Mutating a nanobody against a Xanthomonas oryzae helix-turn-helix protein

The target, a helix-turn-helix domain-containing protein from Xanthomonas oryzae: MGRPAKPLVVSADDRVQLESMARSQSLPAALSRRAQMILRMADGEPQTAIAHRYGVSRPTVTLWRTRYRERGIAGLHNELKPGRPRTTR

The starting binder, a 118-residue nanobody: QVQLVESGGGLVQAGGSLRLSCVVSGSYSSNYEVGWYRQAPGKQRELVAAIYSAGFTIYVDSVKGRFTISKDNAKKTVYLQMNSLKPEDTADYFCNLRNLDPDDDEVWGQGTQVTVSS

Structure prediction before any mutation:
């Protein structure tokens, strides 16, 4: 039981790029899935429904909403921690 | 096996331009991502821009409209054109290549310093 969530504000330009990312077969699957989540939040789908649909925790959905609000599409990139040089290859 | 060499850094006045180059050598997947990252003293390394082998690009908001990432497949080189530079852009700039098939294996370059004076 919960109140309907306010739709996430997504610009027209961002929506075009997110739709392209969501359909891509060449991008990492995780990146495409995050774009799908953002689009669903923009359409007003509750975060709990999104979490259930994708088999992830509610905090995971909240993470991606927050990252998008703070950093836009770049926030969806798979850089959760600073990268470091590999010592052996 | 894969090696990345950055070049093009230097000292430039605010408002100026620089073009960074990342030359990629060795064997890598036909499905890949190259990203430019930067690290200012005392700060965490952050993404600046990324380009995917299929041509898709991503930019952080602070550089949109000022920076352009591009690639030249014949030269195995990824560029970062940096226009309208600001002192806040001062950092070590690193390129990174990730193979996207079959896994997320990644390689870093050694970096090139960009200093923007006011």
């Amino acid at each position: 039981m919960g109140r309907p969530a306010k739709p996430l504000v997504v610009s027209a330009d961002d929506r075009v790029q997110l739709e392209s990312m969501a359909r891509s077969q060449s991008l990492p699957a995780a990146l495409s899935r995050r774009a799908q989540m953002i689009l669903r939040m923009a359409d007003g789908e509750p975060q709990t429904a999104i979490a259930h649909r994708y088999g992830v925790s509610r905090p995971t959905v909240t993470l991606w909403r927050t990252r998008y609000r703070e950093r836009g599409i770049a926030g969806l990139h798979n850089e959760l921690k600073p990268g470091r040089p590999r010592t052996t290859r | 096996q894969v090696q990345l060499v950055e070049s093009g850094g230097g000292l430039v006045q605010a408002g100026g331009s620089l073009r960074l180059s990342c030359v990629v050598s060795g064997s890598y997947s036909s499905n890949y991502e190259v990203g430019w990252y930067r690290q200012a003293p005392g700060k965490q390394r952050e993404l600046v821009a990324a380009i995917y082998s299929a041509g898709f690009t991503i930019y952080v908001d602070s550089v949109k409209g000022r920076f352009t990432i591009s690639k030249d497949n014949a030269k195995k080189t990824v560029y970062l054109q940096m226009n309208s530079l600001k002192p806040e852009d001062t950092a070590d700039y690193f390129c990174n290549l990730r193979n996207l098939d079959p896994d997320d294996d990644e390689v870093w370059g050694q970096g090139t310093q960009v200093t923007v004076s006011s």

The site on the target combines helical residues, including Q17, M21, L31, I73 and A74, with loop residues such as S26, L27, P28 and H77. Numbering is sequential along each chain, not an antibody scheme. All structures and verdicts on binding here are computed, with no experiment behind them.

At the start, the binder's CDR1 hydrogen bonds to the target's S26 backbone through N31 and to H77 through E33. CDR2 supplies much of the nonpolar contact through Y52, F56 and I58, while L100 in CDR3 rests on target P28. Each candidate is built on the running best and compared with it.

The first candidate combines F56->I in CDR2 with E106->D in CDR3, and it scores above the starting design. F56 lies against target Q17, M21 and L27, whereas the smaller isoleucine keeps just the two hydrophobic partners, M21 and L27. D106 grazes target L80, where E106 has no lasting contact, and binder N31 now also leans on target S26. A branched aliphatic side chain plausibly suits the M21/L27 patch, though the credit cannot be divided. Both mutations are kept.

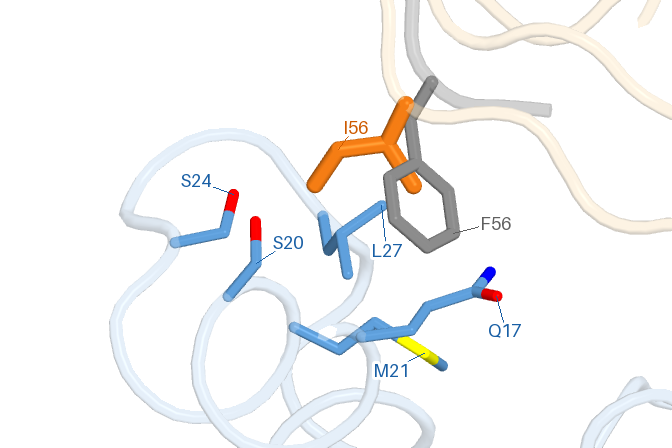
F56->I beside target Q17, M21 and L27, with the old side chain gray, the new one orange and target residues blue. The close-ups each come from a single predicted structure, whose polar contacts are dashed; the text goes by what most predictions agree on, which may be fewer bonds.

With I56->V and Y59->I, both in CDR2, the modelled interface deteriorates sharply. No reliable binding pose emerges, so there are no new contacts to read. Valine may be too short to span target M21 and L27, but replacing Y59, which only brushes target A74, could also matter. The running best stands.

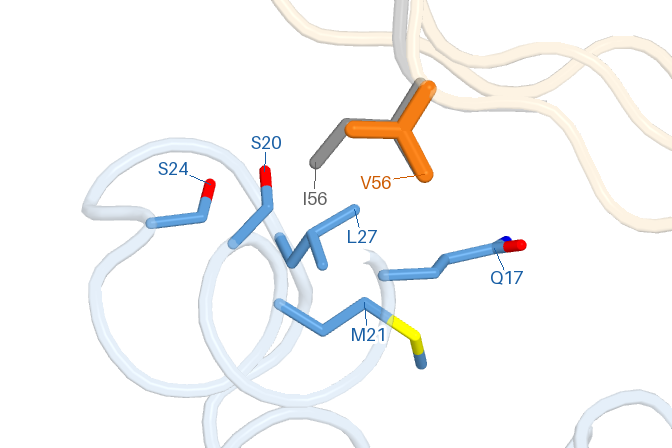
I56->V near target M21 and L27.

Pairing I56->L with L100->V is predicted to impair binding severely, and both are dropped. The complex cannot be modelled with confidence. Although the swaps look conservative, one moves the branch point of the side chain on target M21 and L27, and the other shortens the one on P28. Either could spoil a close fit.

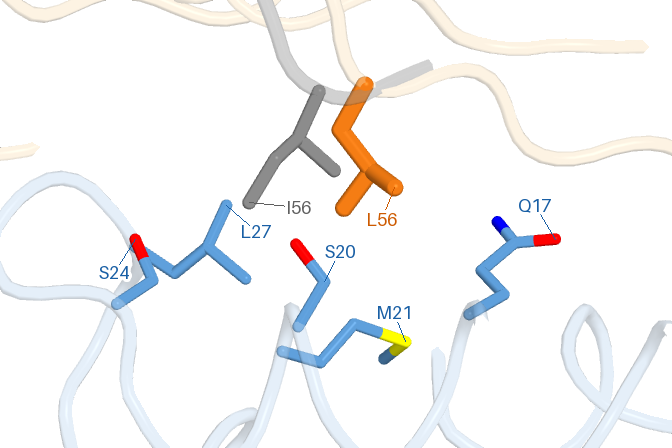
I56->L near target M21 and L27.

Next come Y52->F and A54->G in CDR2, which together outperform the running best in silico. F52 covers target L27, P28 and L31, as the tyrosine does, and position 54 stays at the fringe of target S26. The contacts therefore do not explain the gain. Shedding a hydroxyl may suit that nonpolar surface, or glycine may ease the turn of the loop. Both carry forward.

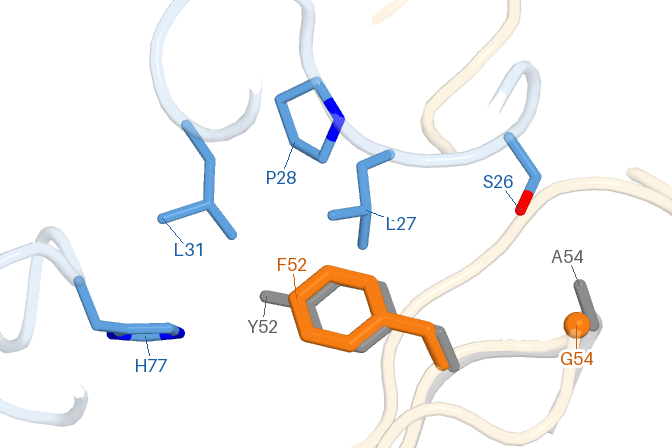
Y52->F and A54->G with target S26, L27, P28 and L31.

The candidate with I56->F and L100->D scores far below the running best. The restored phenylalanine holds target L27 but misses M21, and aspartate gives up leucine's contact with P28. A new hydrogen bond from binder R98 to the target's E79 backbone does not compensate. Losing nonpolar contact in two places is a likely cause, and neither mutation stays.

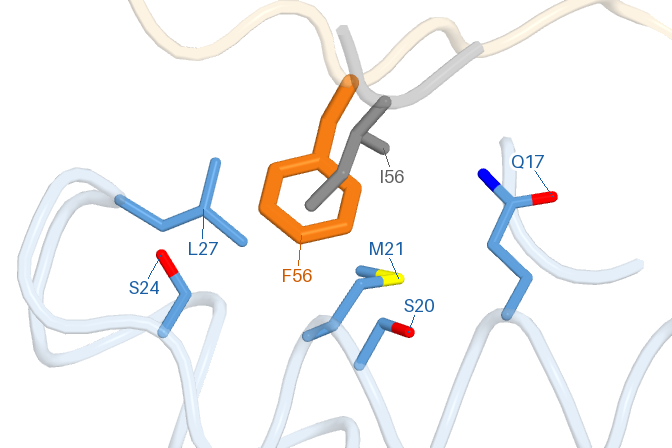
I56->F beside target M21 and L27.

I58->L, alone in CDR2, leaves predicted binding about level. Isoleucine sits on target A74, while leucine reaches M21 and H77 instead. This looks like an even trade of one packing arrangement for another, and the running best keeps I58.

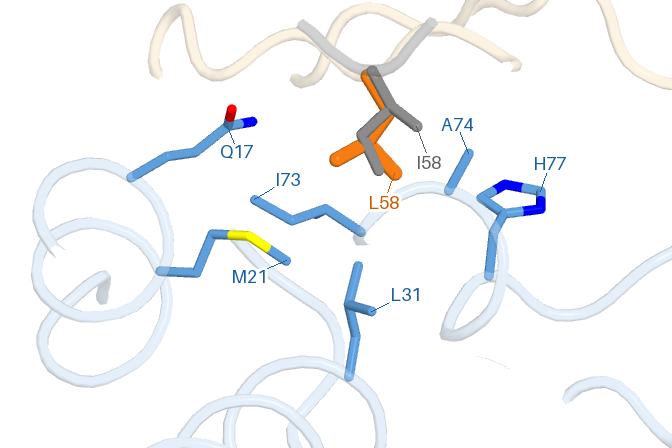
I58->L among target M21, A74 and H77.

G54->T underperforms badly in silico and is discarded. Threonine, like glycine, only skims target S26, so the contacts offer no explanation. Since earlier designs accommodate alanine here, one inference is that this CDR2 turn copes poorly with a larger, branched residue.

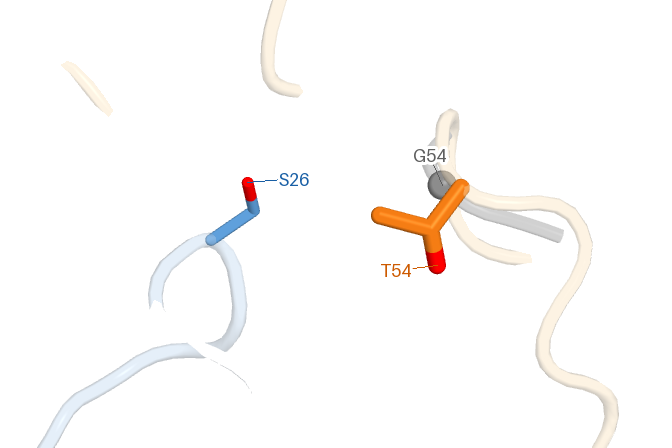
G54->T next to target S26.

With A50->T at the start of CDR2, the modelled interface improves. Both alanine and threonine make only glancing contact with target H77, but binder I58 now packs against target I73 as well as A74. The benefit may be indirect, with threonine's extra bulk settling the nearby I58. This becomes the running best.

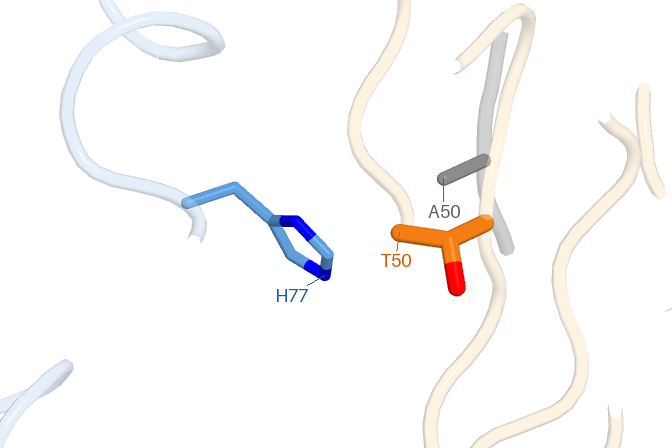
A50->T next to target H77.

G54->H together with I56->Q is predicted to weaken binding greatly. Histidine packs against target S26 and L27, well beyond what glycine reaches. Glutamine hydrogen bonds to target S20, including its backbone, and keeps M21 but loses L27. New contacts need not mean a better design: a polar amide on a hydrophobic patch may be costly, and so may bulk at 54, as G54->T suggests. Neither is retained.

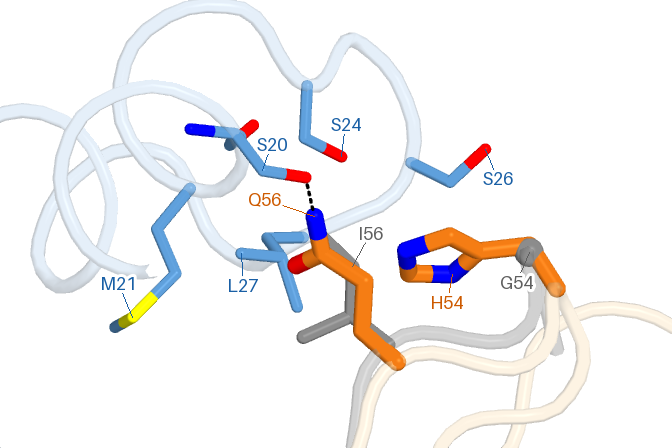
G54->H and I56->Q with target S20, M21, S26 and L27.

A candidate carrying N31->Y in CDR1 and I58->P scores well below the running best and is set aside. It yields no trustworthy pose. Tyrosine removes the amide that bonds to the target's S26 backbone, while proline replaces the side chain on I73 and A74 and could distort the binder's strand. The two effects cannot be separated.

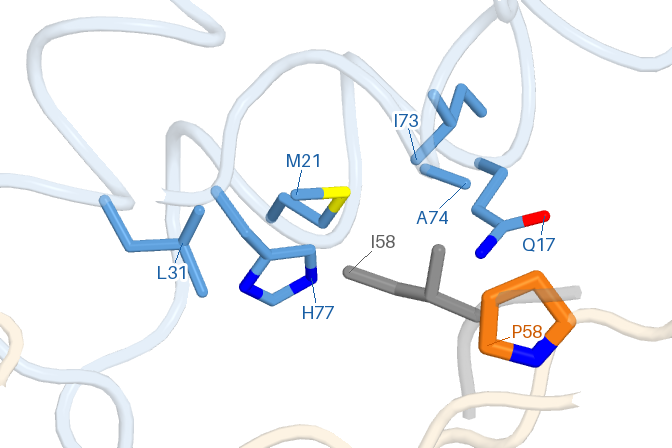
I58->P near target I73 and A74.

For I56->K with T57->H, the modelled interface deteriorates drastically, leaving no dependable placement of the binder. Lysine would bring a charge to target M21 and L27. T57 bonds to target Q17 through its own backbone, which histidine could do in principle, though a different side chain may shift that backbone. The running best is unchanged.

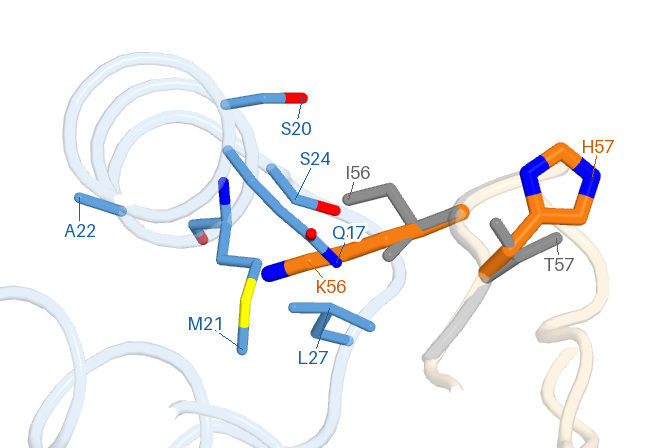
I56->K and T57->H laid onto the earlier design's pose, near target Q17, M21 and L27.

Y28->F in CDR1 plus L100->N performs about the same as the running best in silico. Neither aromatic at binder position 28 has a lasting target contact. Asparagine preserves leucine's packing on target P28 and adds a hydrogen bond to the S26 backbone. Binder R98 also bonds to the backbone of target N78 and E79, and the backbone of binder D104 to target K81. These bonds bring no net gain, perhaps because polar groups must shed water to form them. The pair is not adopted.

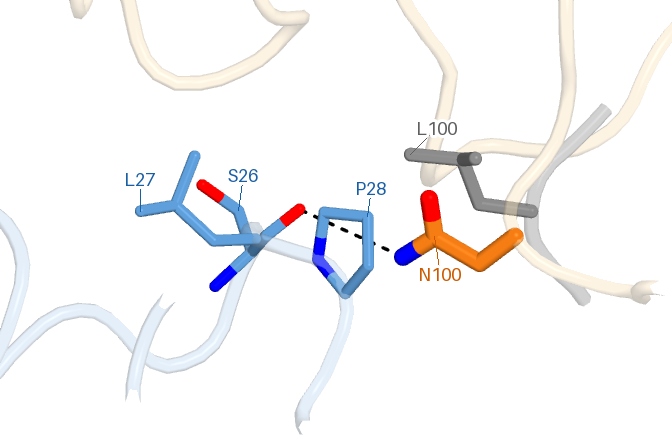
L100->N beside target S26, L27 and P28.

T50->S scores below the running best, so threonine stays. Serine remains marginal to target H77, but binder I58 loses target I73, and a new contact between binder L47 and target E79 does not make up for it. With both alanine and serine lacking the I73 contact, threonine's branched shape seems more important than its hydroxyl alone.

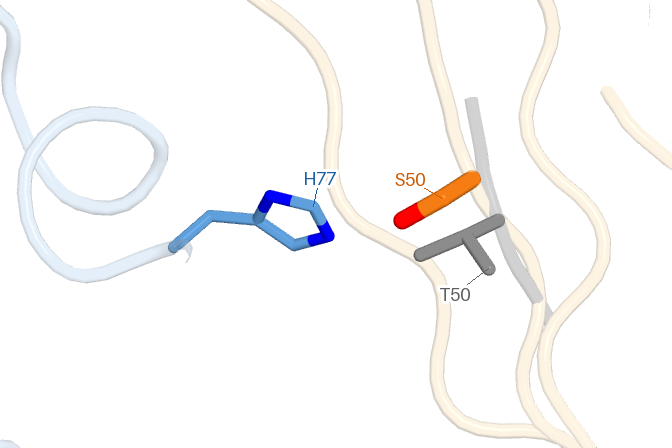
T50->S next to target H77.

Combining T57->N with I58->V is predicted to impair binding heavily, and neither goes forward. No convincing pose is found. Valine may fall short of target I73 and A74, and asparagine, which favors extended strands less than threonine does, may unsettle the backbone bond to Q17.

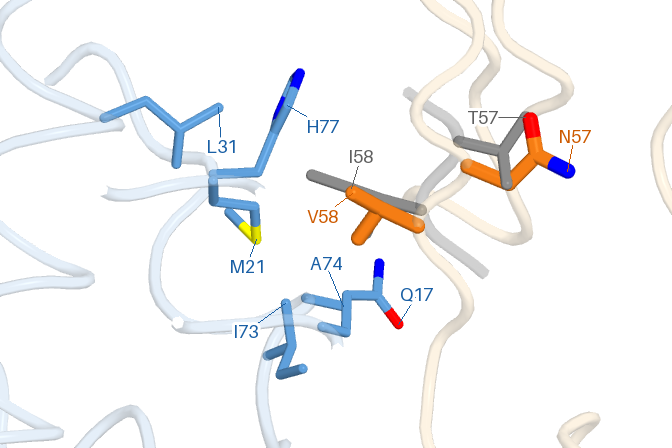
T57->N and I58->V near target Q17, I73 and A74.

E33->D in CDR1 underperforms by a wide margin in silico and is rejected. Glutamate both hydrogen bonds to target H77 and packs against it, whereas the aspartate variant has no credible pose. The charge is the same and the side chain is just one methylene shorter, so reach is probably what matters.

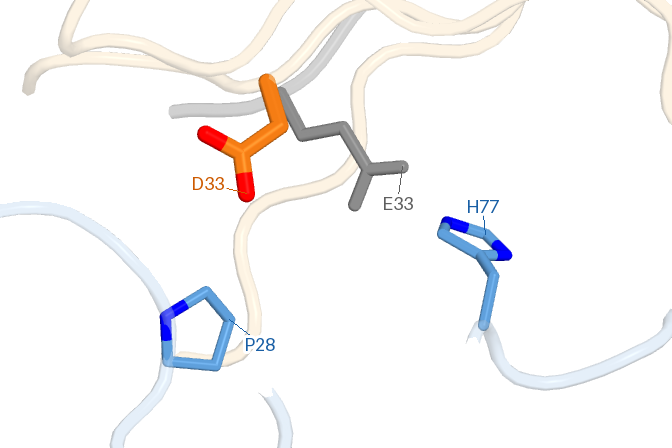
E33->D laid onto the earlier design's pose, near target P28 and H77.

Y28->F on its own makes no appreciable difference to predicted binding. Neither ring engages the target steadily, so the hydroxyl appears dispensable. This also suggests that the earlier tie involving L100->N hides no large effect of the asparagine. The running best keeps Y28.

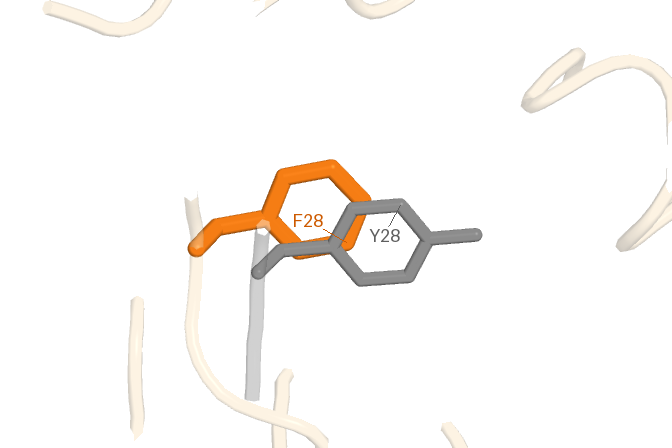
Y28->F, with no target residue close enough to be drawn.

The best design overall carries A50->T, Y52->F, A54->G, F56->I and E106->D. It scores far above the start, with a confidently modelled interface in which binder framework residues Y37, R45 and W108 also gather on target L80.

Its sequence: QVQLVESGGGLVQAGGSLRLSCVVSGSYSSNYEVGWYRQAPGKQRELVATIFSGGITIYVDSVKGRFTISKDNAKKTVYLQMNSLKPEDTADYFCNLRNLDPDDDDVWGQGTQVTVSS

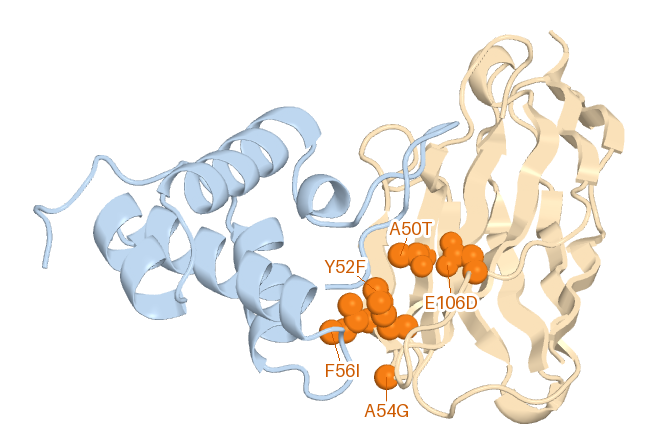
The whole final complex, with the target pale blue, the binder pale orange and side chains that differ from the start as orange spheres.

For this target, the predictions favor closely fitted nonpolar side chains supported by well-placed hydrogen bonds. On the binder, that means phenylalanine at 52 over target L27, P28 and L31, isoleucine at 56 on M21 and L27, and isoleucine at 58 on I73 and A74, with leucine a comparable alternative at 58. Position 100 does well with a side chain that keeps contact with target P28, either leucine or asparagine. The clearest single-mutation evidence favors glutamate at 33 for its reach to target H77, threonine at 50, and a small residue at 54. Binder N31 and the T57 backbone supply the bonds to target S26 and Q17.

The predictions argue against shortening E33, enlarging position 54 or trimming T50. Every candidate that replaces I56 or T57 also fares far worse, though each carries a second mutation, so those warnings are less certain. Extra hydrogen bonds alone bring no predicted advantage in these candidates, and they are a doubtful exchange for lost hydrophobic packing.